Mutating a minibinder against a tick ribonuclease subunit

The target is the putative ribonuclease P 14 subunit from Ixodidae.

Target sequence: MANPKNNFHIVCRPQYVYMDASLNFEEPQEDIDASIFKFVIVQALKKLFGEVGASVTVDVLRFRESDLRAYLRVRSSNLVRLWSSLTLASSYNGKPCFFRIYKVKLLLQPF

Starting binder: DPFEITFDINLEKNGDTNIVKVTATLNGKEIMTTTKKAPSKDDLEFTKTFPATIGGLKWKIKLEFKASADFKPKKVPIAAELEID

Computed backbone of the complex, before any changes:
């Protein structure tokens, strides 16, 4: 009886979390690009966590200007900091706004 | 904090039946185990969605596993999505 491969061991060590989020202003703002979008996120982090928040690396991926929506990539250790900061954000530069978070995902794909 | 999830998938042919046992661990601790049986002539398909607490948050983990009846694995995605509600 030959059974050459009957055990599979899959190891997943995801370092990054992906957050699908949009920035929404009460009054539409013109010319919000990815750099301004990231700046709003960094300011939200800094407001809640000070310089610790400012040191969190957030990558803005696939930014879409039409609805100010992107995937935000952070290290898994910083997910709670980012999520709480975005949830509490209520204005930018005196302009009322909020973040809408659609999904938070880990990629646990095998190597 | 870094974390590690492992899946151990054990396949066994027992006569006309294939047995699939899947064990998941989180940082060395077992968080899920399950067993499924299939006819030995059929391809093996297994899907399990289960909860896990990672970093103080509740996640929904989906594992899909596929293999031929002779235990040749097929590529499958493994993903987790945070339970927001």
């Amino acid at each position: 009886m030959a059974n050459p491969k009957n055990n599979f061991h899959i190891v997943c060590r995801p370092q990054y979390v992906y957050m699908d989020a949009s920035l929404n202003f009460e009054e539409p703002q013109e010319d919000i690009d990815a750099s301004i979008f990231k700046f709003v996120i960094v300011q939200a982090l800094k407001k809640l966590f000070g310089e610790v928040g400012a040191s969190v690396t957030v990558d803005v991926l696939r930014f879409r200007e039409s609805d100010l929506r992107a995937y935000l990539r952070v290290r898994s250790s910083n997910l709670v900091r980012l999520w709480s900061s975005l949830t509490l954000a209520s204005s930018y530069n005196g302009k009322p706004c909020f973040f809408r978070i659609y999904k938070v995902k880990l990629l646990l794909q095998p190597f | 904090d870094p974390f590690e999830i492992t899946f151990d998938i054990n396949l066994e042919k027992n006569g006309d039946t294939n047995i699939v046992k899947v064990t998941a661990t989180l940082n060395g601790k077992e968080i899920m185990t399950t067993t499924k049986k299939a006819p030995s002539k059929d391809d093996l398909e297994f899907t399990k969605t289960f909860p896990a607490t990672i970093g103080g948050l509740k996640w929904k983990i989906k594992l899909e596993f596929k293999a031929s009846a002779d235990f040749k694995p097929k590529k499958v995605p493994i993903a987790a999505e945070l339970e927001i509600d």

All structures and binding changes here are computational predictions, unconfirmed by measurement.

Trial 1. What does p.Phe3Leu + p.Glu4Val do to the binder? Phe3 lies against target Pro14 and Leu106, while Glu4 meets target Val11 and forms a salt bridge with Arg13.

Result: Predicted binding is essentially unchanged, and the starting design remains the baseline. Leu3 keeps only target Pro14, and Val4 cannot form the salt bridge, so the lost contacts seem dispensable here.

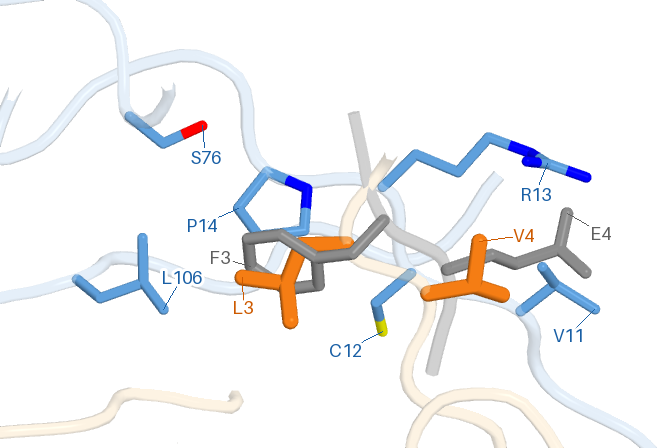
Mutations p.Phe3Leu + p.Glu4Val near target Arg13, Pro14 and Leu106, with old side chains gray, new ones orange and target residues blue. Dashes in these pictures mark polar contacts in a single prediction; some don't hold up in repeat predictions, and the text doesn't count them.

Trial 2. What about p.Val76Ile, at a binder loop position with no lasting target contact?

Result: Predicted affinity stays about level, so Val76 stays. The isoleucine reaches target Ile10, but binder Ile78 loses backbone hydrogen bonds to target Leu108 and Gln109, perhaps cancelling the gain.

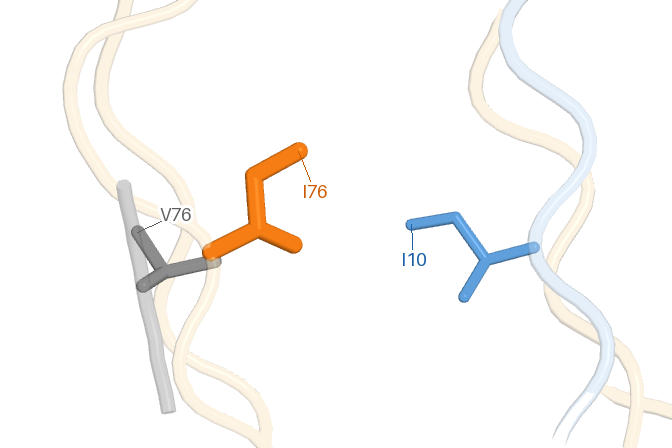
Mutation p.Val76Ile beside target Ile10.

Trial 3. How does p.Ala80Ile fare? Binder Ala80, in a strand, touches target Leu106 and Leu108 and shares a backbone hydrogen bond with Leu106.

Result: The modelled interface is about as good as before, and the baseline stands. Ile80 keeps only target Leu108, while binder Leu82 picks up Leu106. The added bulk apparently just redistributes contacts.

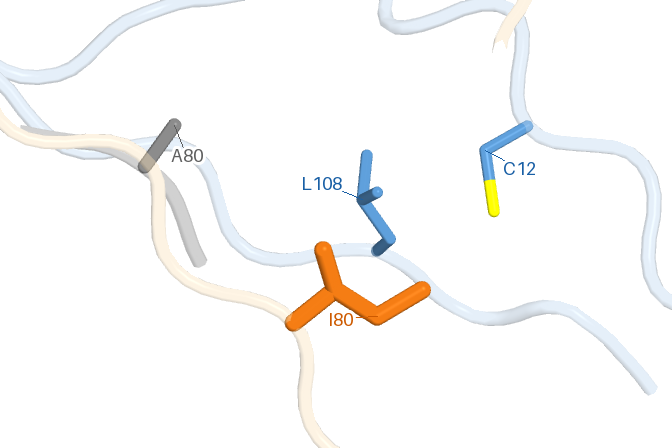
Mutation p.Ala80Ile near target Cys12 and Leu108, with the old binder overlaid on the new pose.

Trial 4. What follows from p.Pro73Asn, where the binder's loop proline rests on target Phe8?

Result: Predicted binding is improved, and this becomes the baseline. Asn73 makes no lasting contact, but binder Lys74 and Val76 now meet target Phe8, and binder Asn10 meets target Asn7. Removing the rigid proline may let the loop settle differently.

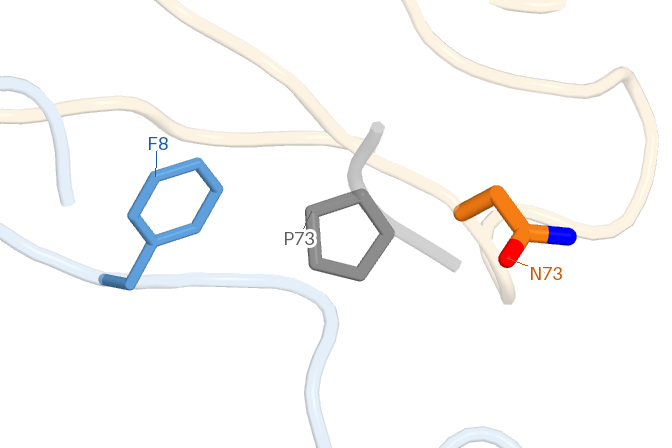
Mutation p.Pro73Asn beside target Phe8.

Trial 5. What is the effect of p.Pro2Trp + p.Phe3Gln + p.Ile84Leu? Binder Pro2 is out of contact, Phe3 touches target Pro14, and Ile84 touches target Trp83.

Result: Predicted affinity increases, and all three mutations are carried forward. Trp2 spreads over target Pro14, Val17, Ser76 and Leu106, Gln3 grazes Pro14, and Leu84 keeps Trp83. Covering a largely nonpolar patch with a broad ring is a plausible cause, though no mutation is tested alone.

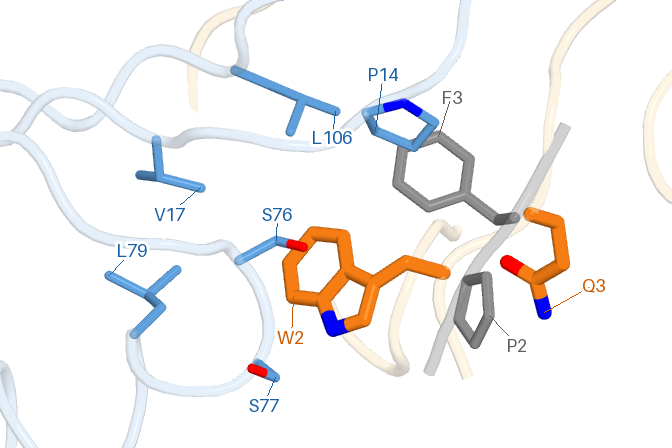
Mutations p.Pro2Trp + p.Phe3Gln near target Pro14, Val17, Ser76 and Leu106.

Trial 6. What happens with p.Lys13Met + p.Phe71Arg? Binder Lys13 brushes target Asn3 and Pro4, and Phe71 brushes target Asn6.

Result: Predicted binding is reduced, and the pair is dropped. Neither new residue holds a contact, and binder Ile9 and Asn10 lose target Ile10 and Asn7, suggesting a disturbed fit along the binder's first strand.

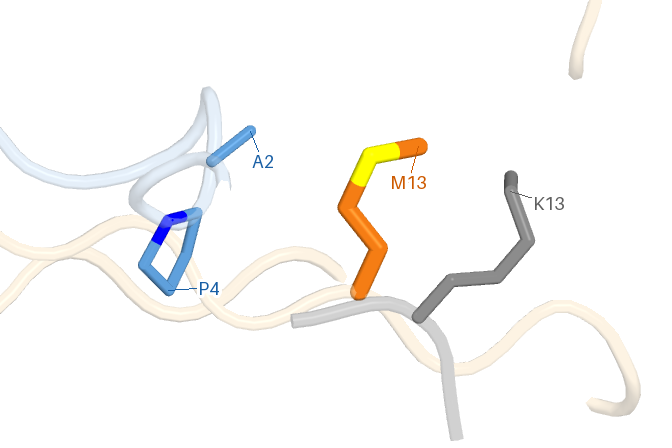
Mutation p.Lys13Met near target Ala2 and Pro4.

Trial 7. How does the complex respond to p.Gly15Met, at a binder loop glycine that just reaches target Asn3?

Result: The modelled interface deteriorates, so Gly15 stays. Met15 gains target Pro4 and a backbone hydrogen bond to Asn3, but binder Asn10 loses its hydrogen bond to target Asn7. The loop may need glycine's flexibility.

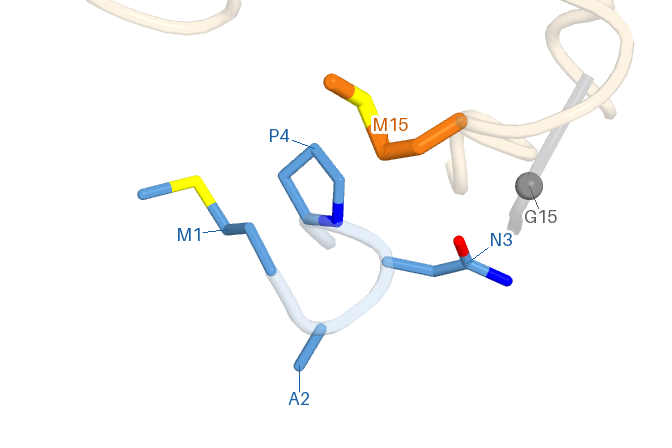
Mutation p.Gly15Met near target Asn3 and Pro4.

Trial 8. What does p.Lys13Ile + p.Ile78Leu bring? Binder Lys13 skims target Asn3 and Pro4, while Ile78 contacts target Ile10 and Leu108 and hydrogen-bonds through its backbone to Gln109.

Result: Predicted affinity decreases sharply, and neither mutation is kept. Ile13 grazes target Asn6, and Leu78 retains only Ile10. Isoleucine's branching may suit strand position 78 better, although the other position 13 variant also loses.

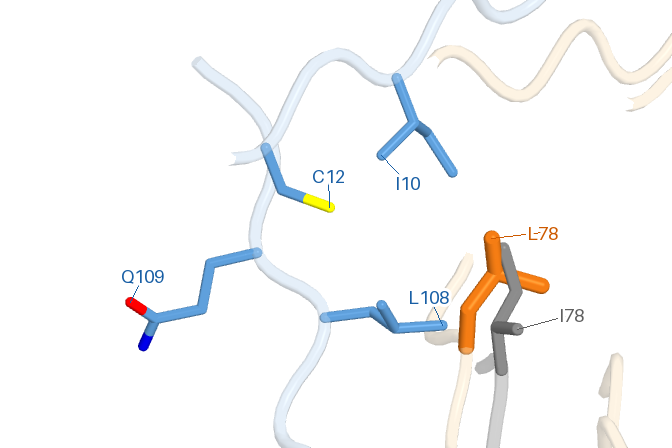
Mutation p.Ile78Leu among target Ile10, Cys12, Leu108 and Gln109.

Trial 9. What comes of p.Trp2Asp + p.Trp59Phe + p.Pro77Lys? Binder Trp2 covers the patch around target Pro14, Trp59 spans target Leu79, Val104, Lys105 and Leu106, and Pro77 brushes target Gln109.

Result: The set is predicted to destabilize the complex greatly and is discarded. Asp2 loses contact, Phe59 reaches only target Leu106, and Lys77 still brushes Gln109. Losing the nonpolar coverage of both tryptophans is the likely cost.

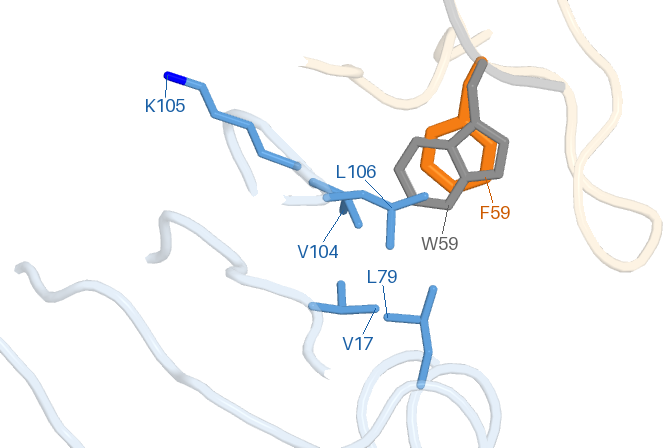
Mutation p.Trp59Phe near target Leu79, Val104, Lys105 and Leu106.

Trial 10. Where does p.Ile5Leu + p.Leu57Phe lead? Binder Ile5 pairs its backbone with target Cys12, and Leu57 only just meets target Leu79.

Result: The modelled interface improves, making this the baseline. Leu5 keeps the backbone bond, while Phe57 lies against Leu79, Val80 and Trp83 on a target helix. The larger ring probably fills that hydrophobic surface better, though Leu5 may contribute.

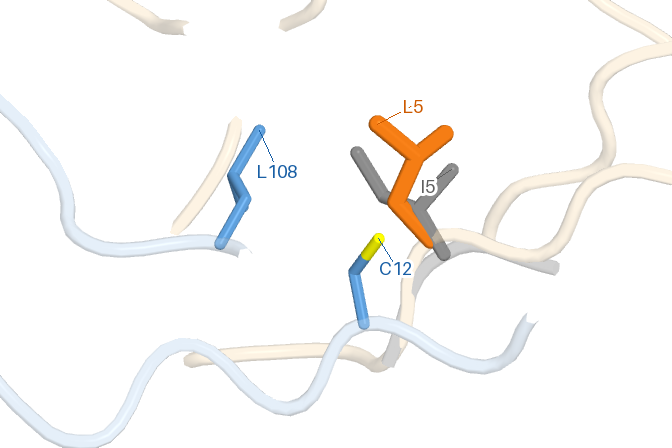
Mutation p.Ile5Leu near target Cys12 and Leu108.

Trial 11. How does p.Ile9Arg + p.Glu81Asp + p.Leu82Phe turn out? Binder Ile9 contacts target Phe8 and Ile10, Glu81 contacts target Lys103, and Leu82 contacts target Trp83 and Val104, pairing backbones with the latter.

Result: Predicted binding is greatly reduced, and the baseline holds. The pose shifts: Arg9 trades target Ile10 for a hydrogen bond to Asn6, Asp81 forms a salt bridge with target Lys105, and Phe82 moves to target Leu106 and Leu107. The polar gains apparently cannot replace the lost packing and strand pairing.

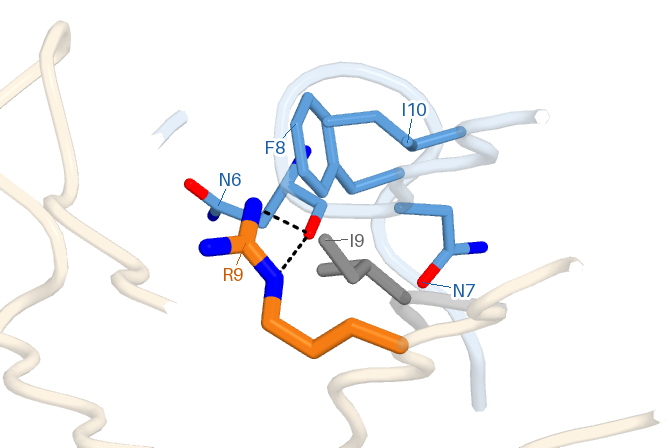
Mutation p.Ile9Arg near target Asn6, Phe8 and Ile10.

Trial 12. What about p.Glu4Gln + p.Leu11Phe? Binder Glu4 touches target Val11 and pairs its charge with Arg13, while Leu11 touches target Asn6 and Phe8.

Result: Predicted affinity decreases, so both are set aside. Gln4 loses contact, and Phe11 keeps the same partners. Since trial 1 tolerates losing the salt bridge, bulk at position 11 may be involved.

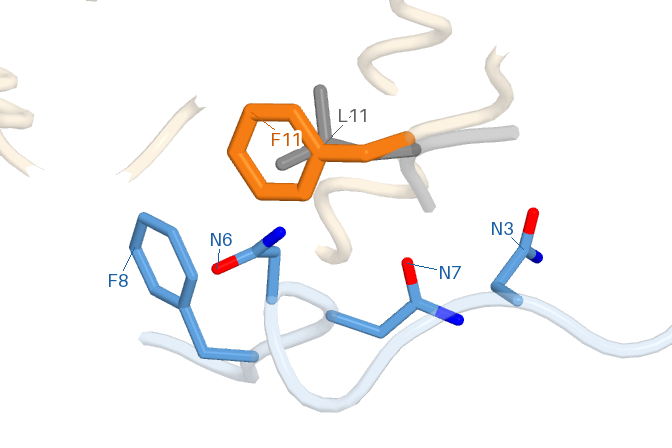
Mutation p.Leu11Phe near target Asn6 and Phe8.

Trial 13. What does p.Ile9Lys + p.Leu11Tyr + p.Ala79Gly do? Binder Ile9 and Leu11 share target Phe8 and also touch Ile10 and Asn6 respectively, while Ala79 skims target Leu108.

Result: The modelled interface deteriorates markedly, and none is retained. Lys9 and Tyr11 gain hydrogen bonds to target Asn6 and Asn7 but lose Ile10 and Phe8 respectively, and Gly79 is out of contact. Polar groups may fit this nonpolar spot poorly, and glycine can weaken a strand.

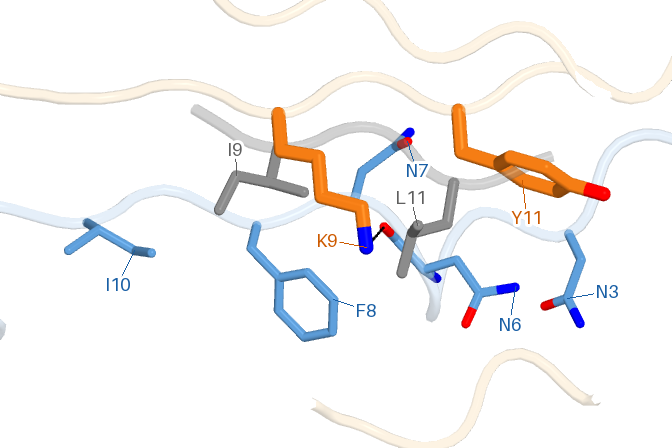
Mutations p.Ile9Lys + p.Leu11Tyr near target Asn6, Asn7, Phe8 and Ile10.

Trial 14. What is the effect of p.Phe71Leu, where the binder's loop ring rests against target Asn6?

Result: Predicted affinity decreases steeply, so Phe71 stays. Leu71 makes a backbone hydrogen bond to target Asn6, but binder Ile9, Asn10 and Leu11 each lose an interaction. The ring may brace that stretch of strand.

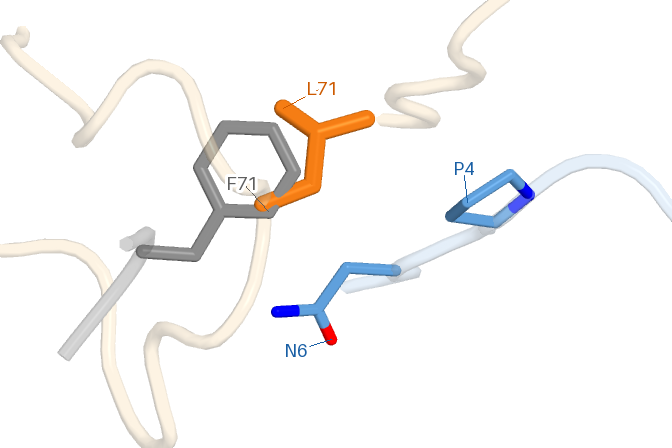
Mutation p.Phe71Leu near target Pro4 and Asn6.

Trial 15. How does p.Glu12Ser + p.Phe71Ala + p.Lys74His fare? Binder Glu12 brushes target Asn3, Phe71 meets target Asn6, and Lys74 lies along target Phe8.

Result: Predicted binding is strongly reduced, leaving the baseline in place. Ser12 and Ala71 lose contact, and His74 only grazes target Phe8. Given trial 14, removing Phe71 could explain much of this.

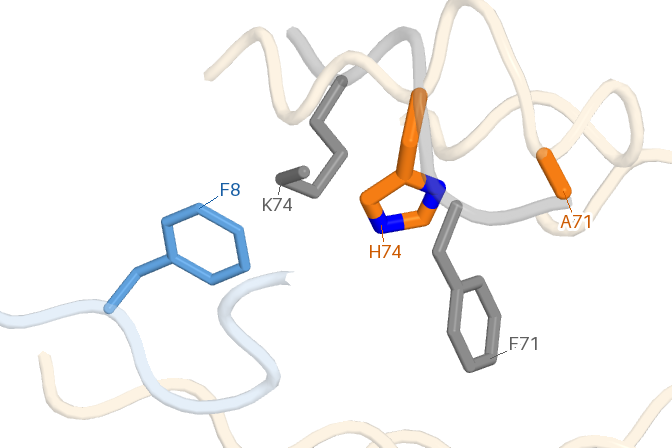
Mutations p.Phe71Ala + p.Lys74His near target Phe8, with the old binder overlaid on the new pose.

Trial 16. What follows from p.Leu5Phe + p.Phe7Tyr + p.Val76Ile? Binder Leu5 and Phe7 pair backbones with target Cys12 and Ile10, and Phe7 also touches Cys12. Val76 contacts target Phe8, Ile10 and Gln109.

Result: These mutations are predicted to destabilize the complex severely and are dropped. The backbone pairing survives and Phe5 reaches target Leu108, but Tyr7 loses Cys12 and Ile76 merely brushes Ile10. Three larger side chains may crowd this region.

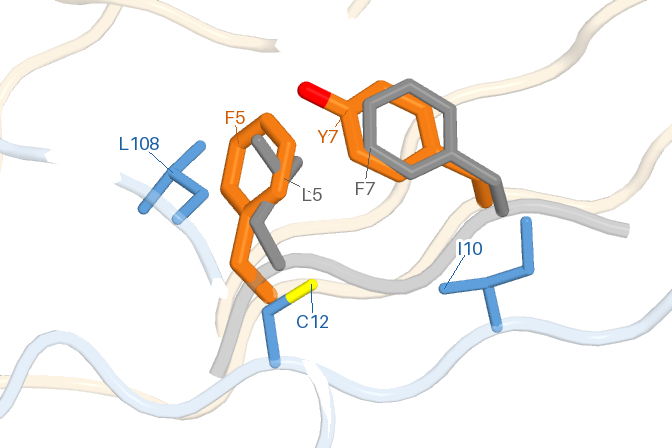
Mutations p.Leu5Phe + p.Phe7Tyr near target Ile10, Cys12 and Leu108.

Trial 17. What happens with p.Gln3Phe + p.Leu5Ile, which restores two starting residues? Binder Gln3 grazes target Pro14, and Leu5 pairs backbones with target Cys12.

Result: Predicted affinity decreases greatly, and the baseline stands. Phe3 covers target Pro14, Leu106 and Leu108, and Ile5 touches Cys12 and Leu108, but binder Trp2 loses Pro14 and Leu106. The two rings may compete for one patch.

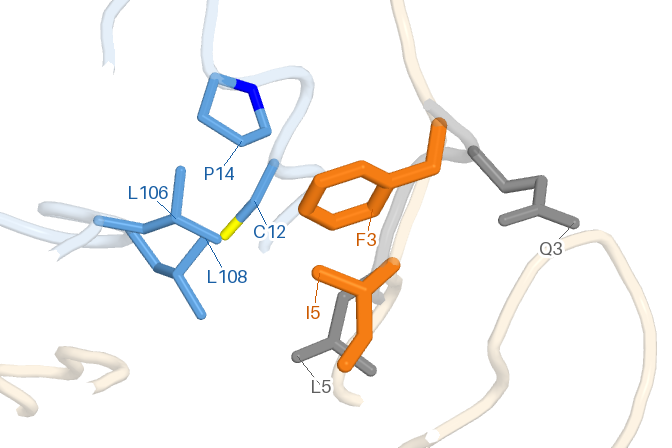
Mutations p.Gln3Phe + p.Leu5Ile near target Cys12, Pro14, Leu106 and Leu108.

Trial 18. What comes of p.Glu12Arg + p.Ile54Gln + p.Leu84Phe? Binder Glu12 skims target Asn3, Ile54 contacts target Pro14 and Leu106, and Leu84 contacts target Trp83.

Result: The modelled interface deteriorates badly, so the set is discarded. Phe84 adds target Val104, but Arg12 and Gln54 hold no contact. A polar residue at 54 probably suits the hydrophobic patch poorly.

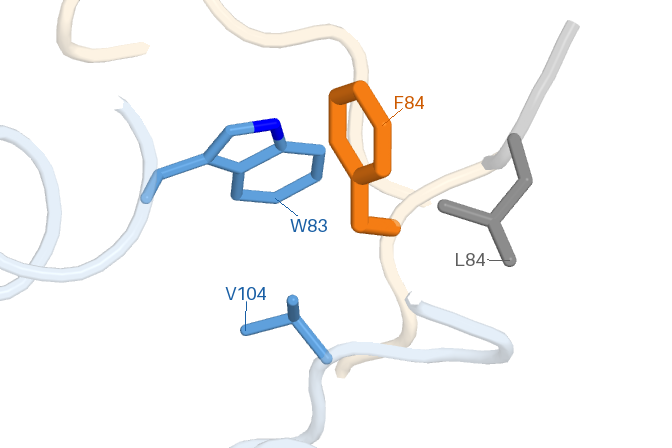
Mutation p.Leu84Phe near target Trp83 and Val104, with the old binder overlaid on the new pose.

Trial 19. What does p.Thr6Val + p.Lys74Val do? Binder Thr6 touches target His9 and Val11, and Lys74 touches target Phe8.

Result: Predicted binding is roughly unchanged, and the baseline stays. Val6 keeps only target Val11, and Val74 brushes Phe8, suggesting some tolerance at these positions.

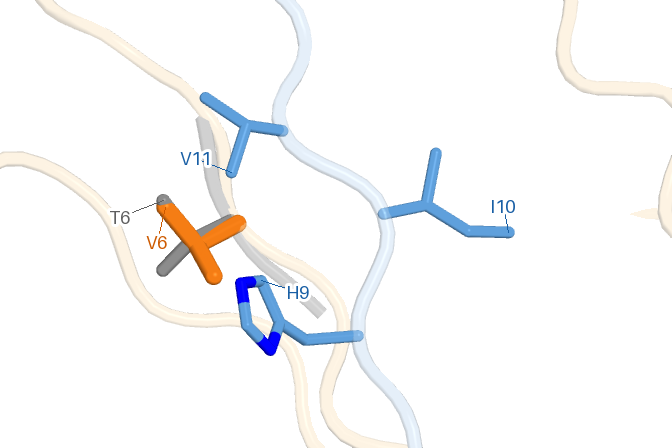
Mutation p.Thr6Val near target His9, Ile10 and Val11.

The best design comes from trial 10 and carries p.Pro2Trp + p.Phe3Gln + p.Ile5Leu + p.Leu57Phe + p.Pro73Asn + p.Ile84Leu. Its interface is confidently modelled, and its predicted binding is greatly improved over the start.

Final binder: DWQELTFDINLEKNGDTNIVKVTATLNGKEIMTTTKKAPSKDDLEFTKTFPATIGGFKWKIKLEFKASADFKNKKVPIAAELELD

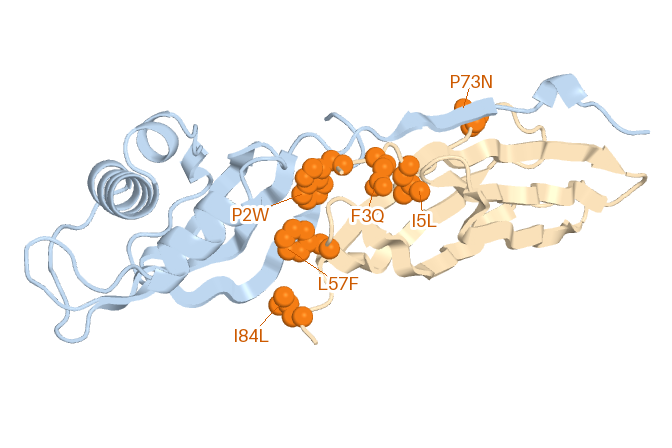
The final complex, with the target pale blue, the binder pale orange and side chains that differ from the start as orange spheres.

What does this target want from a binder? The predictions favor two backbone pairings: binder Leu5, Phe7 and Ile9 with target Cys12, Ile10 and Phe8, and binder Ala80 and Leu82 with target Leu106 and Val104. Around these, they favor large aromatics, with binder Trp2 over target Pro14, Phe57 against the helix bearing target Trp83, and Trp59 beside target Leu106. Aliphatic side chains suit binder positions 9, 11, 54, 78 and 82, though this evidence comes from combined mutations.

Single mutations support Gly15, Phe71 and asparagine over proline at 73 in the binder's loops. The predictions argue against charged or polar residues at binder positions 2, 9 and 54, a second ring beside Trp2, and new hydrogen bonds or salt bridges gained at the expense of hydrophobic packing.